Interviewer: The starting design is a 90-residue minibinder against an HTH araC/xylS-type domain-containing protein from Actinomycetes, possibly just one domain of it.

Target: MLAAALHTSESTLFGRFKQATSMTPMQYLKRLRLGEARHRMVILGESAAQAARTVGYRSASHFSRDYRAVYGAPPATDATRSRTHLRQMAPALTDSGGDQPTSP

Starting binder: SREKVEKEVDKIFEEVKGKAKTEESKRKVEKLKKAVKKKAKNVKSENPAYSFVKALMSEAPKHVPADDEEMQKLVEELIKRELKLIEKSQ

Predicted complex (target, then binder):
């Protein structure tokens, strides 16, 4: 049978929500906001303030509080640490150093 | 029943919009509805109710400030009703 070939995208999203049934829908939505903000800070290089605004926080202190509750560290600290870790894990992607990213 | 699901989603949004206490919140609910319907067309799903829930979860953070308590309650109601629609459509 080709059930696996259906990609299960529908059941995958539904399964993620069921997996989070210990969360209210709003707790889950908060985690989606903070995950997107983290991606923007770590991958796209946005500041904590910019990422916070983009994902719907009007208050930087509110963002920091929610972020810390989920990720265990303030946003700027976590982003700096995470960016540094990624650069150390991917030196081969820079090919010879022709591109000159500054490391924190 | 795909058209039926979309009509049910429209009804859910209109009822929740009617609960909004300010004209600003009503406008935000309407803007969110349009974004969700547009996004749901791009979600590959055999169950149309599921595509609307997925679209709502994806679009809500873009349109609803985390600090807006009234809108957060309205979004929570939207999510709960759309999840209930999935149960009916299964």
């Amino acid at each position: 049978m080709l059930a696996a070939a259906l990609h299960t995208s529908e059941s995958t999203l539904f399964g993620r929500f069921k997996q989070a049934t210990s969360m209210t829908p709003m707790q889950y939505l908060k985690r989606l906001r903070l995950g997107e903000a983290r991606h923007r800070m770590v991958i796209l290089g946005e500041s904590a303030a910019q990422a916070a605004r983009t994902v719907g926080y009007r208050s930087a202190s509110h963002f920091s509080r929610d972020y810390r509750a989920v990720y265990g560290a303030p946003p700027a600290t976590d982003a700096t640490r995470s960016r540094t870790h990624l650069r150390q894990m991917a030196p081969a992607l820079t090919d010879s150093g022709g591109d000159q990213p500054t490391s924190p | 029943s795909r058209e039926k699901v979309e009509k049910e989603v429209d009804k859910i949004f209109e009822e929740v919009k009617g609960k909004a206490k300010t004209e600003e919140s009503k406008r935000k609910v309407e803007k969110l509805k349009k974004a969700v319907k547009k996004k749901a067309k791009n979600v590959k799903s055999e169950n149309p109710a599921y595509s609307f829930v997925k679209a709502l979860m994806s679009e809500a953070p873009k349109h609803v400030p985390a600090d807006d308590e009234e809108m957060q309650k309205l979004v929570e109601e939207l999510i709960k009703r759309e999840l209930k629609l999935i149960e009916k459509s299964q």

How does it sit?

Designer: Every structure and effect described here is computed, not measured. The binder's helix 4 lies against the target's Phe17, Pro25 and Met26. The preceding loop, Val64 to Asp67, meets target Arg33, Gly56 to Ser59, and His62. Helix 3 contacts target residues including Leu13, Phe14 and Leu29, while binder Ser45 and Asn47 hydrogen-bond to target Glu10.

Interviewer: Each replacement is made in the best binder so far, the reference. What does glutamine 72 to arginine do?

Designer: It underperforms in silico. Gln72, in helix 4, rests against target Met26. With the longer, charged arginine there is no reliable placement of the binder, so the cause is unclear.

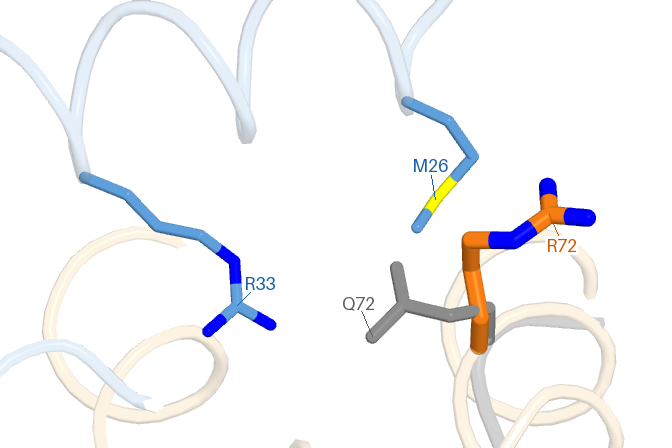
Glutamine 72 to arginine on the earlier pose, with the old side chain gray, the new one orange, and target Met26 and Arg33 blue. Only one of the repeated predictions is pictured each time, with dashes for its possible hydrogen bonds; some don't hold up in repeat predictions, and the text doesn't count them.

Interviewer: And isoleucine 79 to lysine, on the same helix?

Designer: The predicted effect is negative. Ile79 makes a nonpolar contact with target Pro25, and the lysine variant's position is uncertain. A charge probably suits that surface poorly.

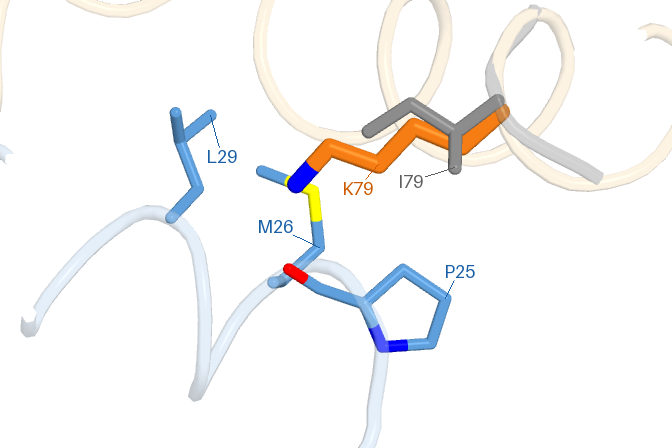
Isoleucine 79 to lysine on the earlier pose, with target Pro25, Met26 and Leu29.

Interviewer: What about isoleucine 79 to tyrosine?

Designer: The modelled interface deteriorates, again without a dependable arrangement. Together, these rounds suggest that the space by target Pro25 favors a compact hydrophobic group over a long or bulky one with a polar tip.

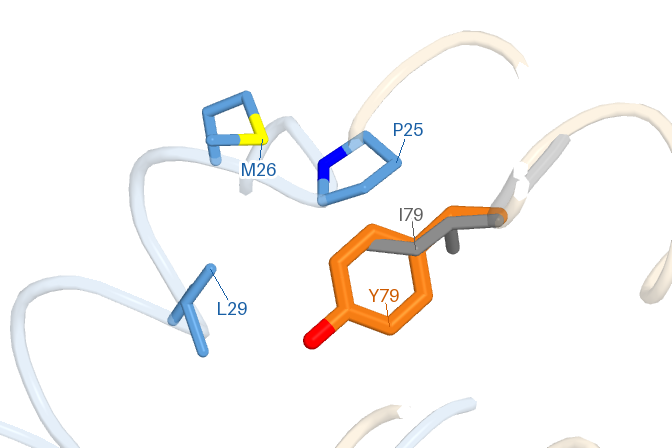
Isoleucine 79 to tyrosine on the earlier pose, beside target Pro25, Met26 and Leu29.

Interviewer: How does lysine 54 to histidine fare, in helix 3?

Designer: It comes out about level in silico and is not kept. Neither side chain touches the target consistently. The binder shifts and its Asp67 gains a salt bridge to target Arg58, with no evident net benefit.

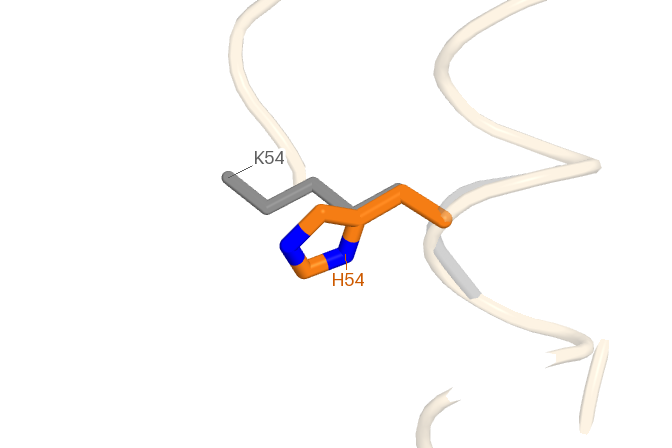
Lysine 54 to histidine on the new pose, with no target residue near enough to draw.

Interviewer: And alanine 66 to tyrosine?

Designer: That is predicted to diminish binding. Ala66, in the loop, nestles against target Arg33 and Tyr57 and shares a backbone hydrogen bond with target Gly56. The variant cannot be placed reliably; a large ring may prevent that close backbone approach.

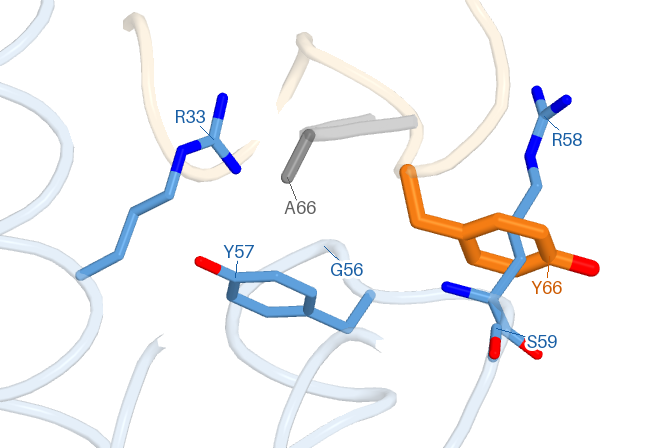
Alanine 66 to tyrosine on the earlier pose, with target Arg33 and Gly56 to Ser59.

Interviewer: What happens with valine 75 to methionine?

Designer: The predicted effect is neutral, so valine stays. The binder shifts, and this helix 4 position trades target Met26 for Leu29. One hydrophobic contact seems to substitute for another.

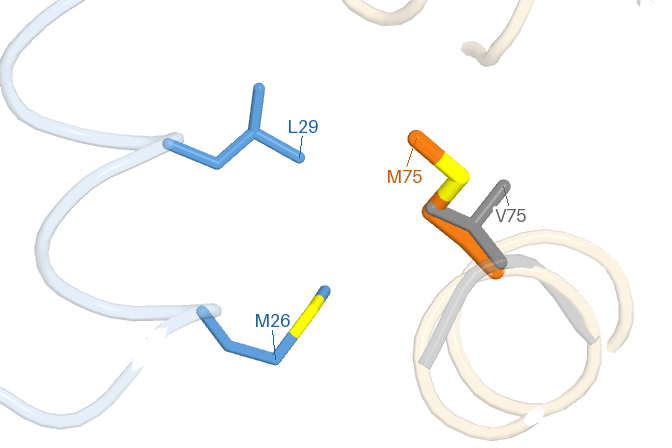
Valine 75 to methionine on the new pose, with target Met26 and Leu29.

Interviewer: And asparagine 47 to phenylalanine?

Designer: In silico, it underperforms the reference. Asn47 lies against target Glu10 and hydrogen-bonds to it through the binder's backbone. Phenylalanine could keep such a bond, but its ring may be ill suited to a loop beside a carboxylate. No trustworthy pose emerges to settle that.

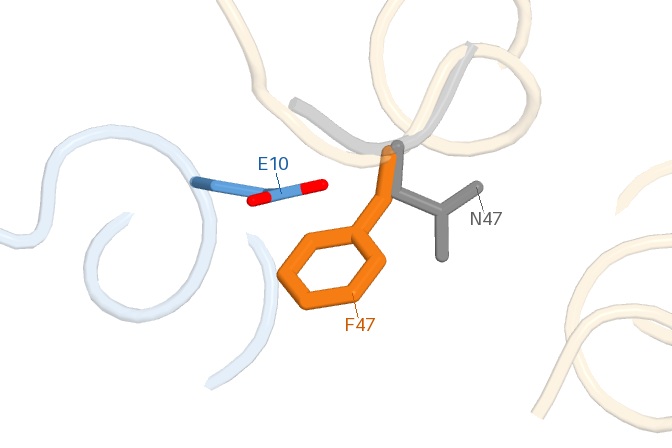
Asparagine 47 to phenylalanine on the earlier pose, with target Glu10.

Interviewer: What about its neighbor, glutamate 46 to phenylalanine?

Designer: Predicted binding is about unchanged, and the reference stands. Glu46 only grazes target Glu10, so there may be little to lose, although the variant's placement is uncertain.

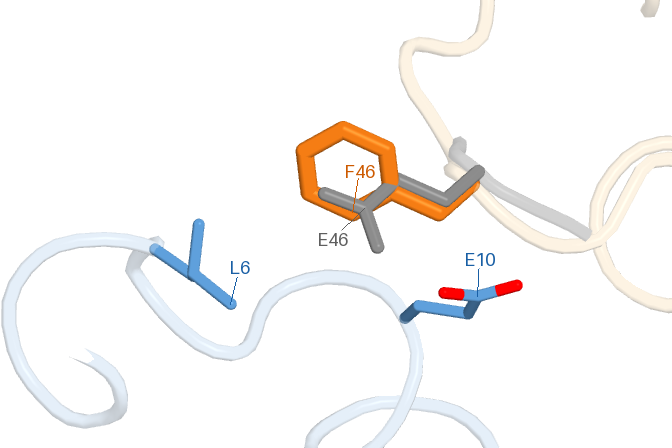
Glutamate 46 to phenylalanine on the earlier pose, with target Leu6 and Glu10.

Interviewer: How does proline 65 to lysine do?

Designer: The modelled interface deteriorates. Pro65 leans on target Arg58, and the variant has no well-defined position. Lysine might loosen a loop that proline stiffens, or its positive charge might repel the arginine.

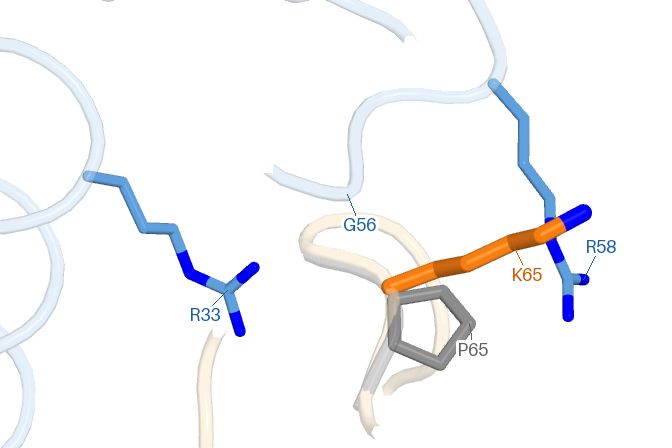
Proline 65 to lysine on the earlier pose, with target Arg33, Gly56 and Arg58.

Interviewer: And aspartate 67 to asparagine, in that loop?

Designer: Its predicted effect is negative. Asp67 hydrogen-bonds to target His62 and to the target backbone at Arg58 and Ser59. Asparagine is similar in size but neutral, and exchanges an acceptor oxygen for a donor group. Its contacts are unresolved, but the carboxylate itself appears to matter.

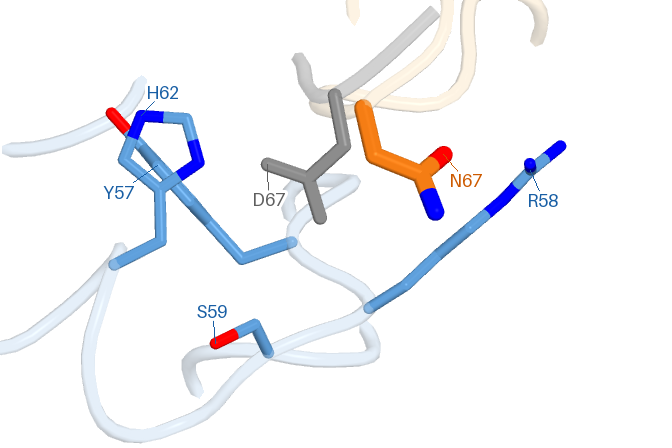
Aspartate 67 to asparagine on the earlier pose, with target Tyr57, Arg58, Ser59 and His62.

Interviewer: What does aspartate 67 to leucine give?

Designer: It is also predicted to diminish binding, and yields no convincing arrangement. Leucine's side chain cannot hydrogen-bond, which fits the idea that this target loop needs a charged acceptor.

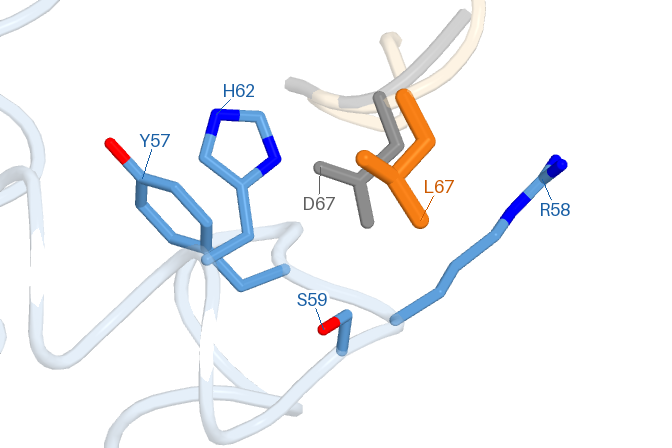
Aspartate 67 to leucine on the earlier pose, beside target Tyr57, Arg58, Ser59 and His62.

Interviewer: And glutamate 76 to aspartate, in helix 4?

Designer: The modelled interface improves greatly, and this becomes the reference. Glu76 simply rests on target Met26. Asp76 contacts target Phe14, Thr24 and Met26, hydrogen-bonding to Thr24 and the Met26 backbone. The charge is unchanged, so the shorter side chain probably positions the carboxylate better at the start of a target helix, where backbone NH groups are exposed.

The binder also shifts. Its Asp67 gains contact with target Tyr57 and a salt bridge to Arg58, its Ile79 reaches target Phe14, and its Pro61 loses packing against target Arg33.

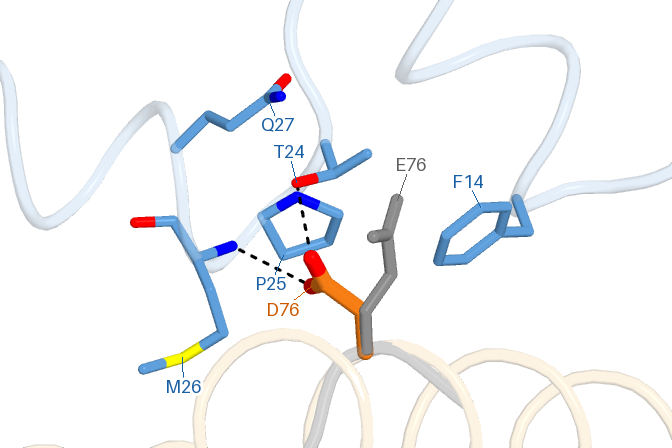
Glutamate 76 to aspartate on the new pose, with target Phe14 and Thr24 to Gln27.

Interviewer: From there, what about aspartate 76 to methionine?

Designer: It underperforms badly in silico, with no reliable pose. Methionine cannot reproduce aspartate's hydrogen bonds to target Thr24 and the Met26 backbone, and hydrophobic bulk apparently does not compensate.

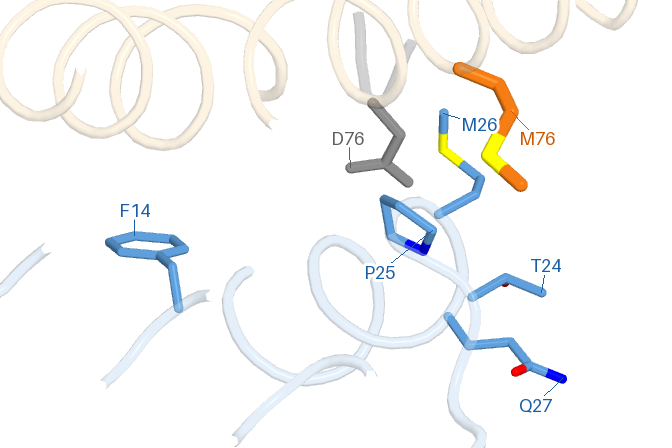
Aspartate 76 to methionine, with target Phe14 and Thr24 to Gln27.

Interviewer: And glutamine 72 to tryptophan?

Designer: The predicted effect is strongly negative. Gln72 still lies against target Met26 in the reference, whereas the variant's placement is doubtful. The large indole ring may crowd that spot.

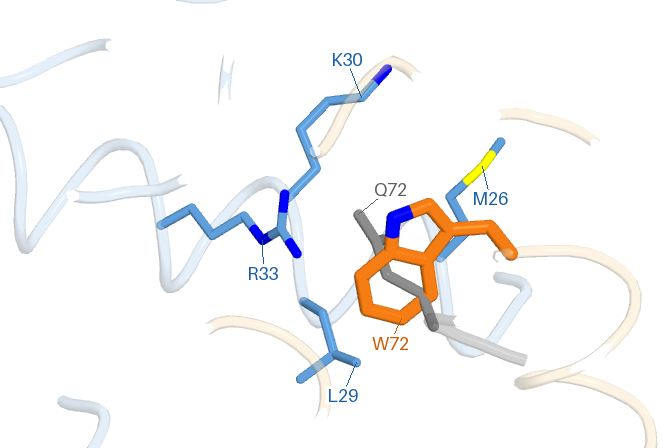
Glutamine 72 to tryptophan, with target Met26, Leu29, Lys30 and Arg33.

Interviewer: How about glutamine 72 to serine?

Designer: That is predicted to boost binding, and it joins Asp76 in the reference. Serine only brushes target Met26, where glutamine lay against it, so added contact does not explain the gain. A small residue may let its neighbors settle more comfortably.

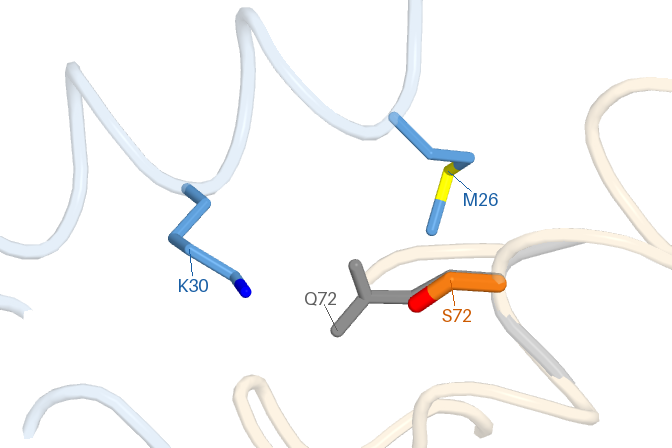
Glutamine 72 to serine, with target Met26 and Lys30.

Interviewer: What does aspartate 76 to valine do?

Designer: It is predicted to diminish binding greatly, and aspartate is retained. Valine is short too, but its side chain offers no hydrogen bonds to target Thr24 or the Met26 backbone, and it is unclear how the variant sits. With glutamate and methionine also falling behind, this site seems to need both short reach and an acceptor.

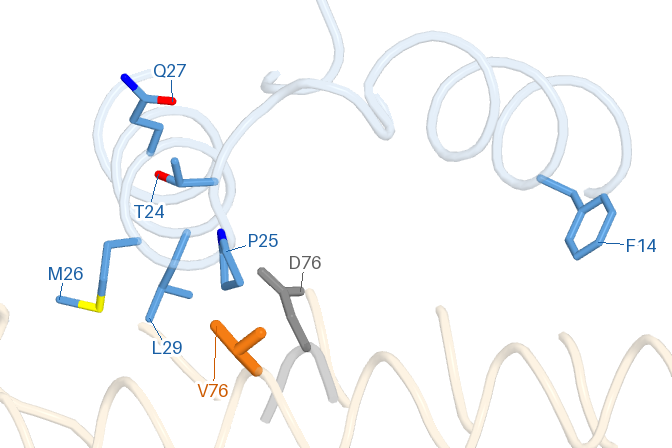
Aspartate 76 to valine, with target Phe14, Thr24 to Gln27, and Leu29.

Interviewer: And serine 72 to arginine?

Designer: The modelled interface deteriorates sharply, so serine stays. Arg72 restores packing against target Met26, which binder Ala60 and Ile79 now touch too, but it brings a positive charge close to target Lys30. Repulsion, perhaps with crowding, plausibly outweighs the added contact, consistent with the earlier arginine round.

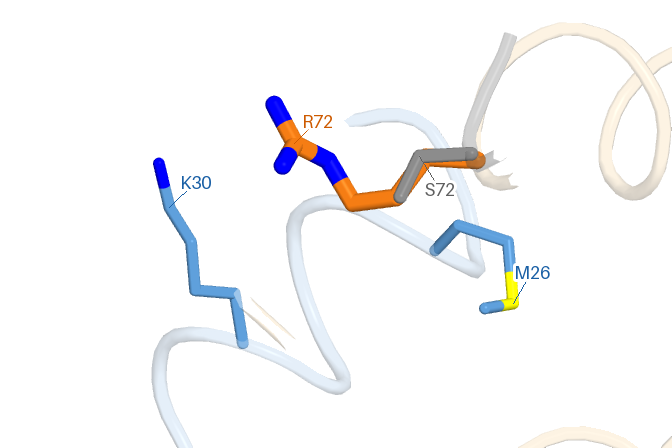
Serine 72 to arginine, with target Met26 and Lys30.

Interviewer: Which design comes out best overall?

Designer: The one carrying glutamate 76 to aspartate and glutamine 72 to serine, which far outperforms the start in silico and has a confidently predicted interface.

Final binder: SREKVEKEVDKIFEEVKGKAKTEESKRKVEKLKKAVKKKAKNVKSENPAYSFVKALMSEAPKHVPADDEEMSKLVDELIKRELKLIEKSQ

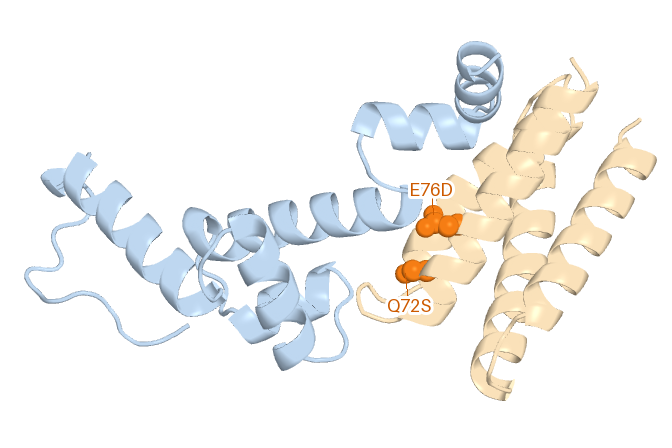
The whole final complex, with the target pale blue, the binder pale orange, and binder Ser72 and Asp76 as orange spheres.

Interviewer: So what does this target want from a binder?

Designer: The predictions favor two aspartates that hydrogen-bond to the target's backbone. Binder Asp76 engages target Thr24 and Met26, while binder Asp67 engages target Arg58, Ser59 and His62. Nearby acidic residues complement the target's positive charges: in the final model, binder Asp68 and Glu69 form salt bridges with target Arg58 and Lys30, respectively, though no round tests them.

Around those anchors, the predictions favor a compact binder loop with Pro65 and Ala66, a small side chain at 72, and moderate hydrophobic groups along helix 4. Binder Ile79 fits against target Phe14 and Pro25, and position 75 tolerates valine or methionine in the starting design. They argue against positive charge at binder positions 65, 72 and 79, large aromatic rings at 47, 66, 72 and 79, and giving up either anchoring aspartate, even for a close relative such as asparagine at 67 or glutamate at 76.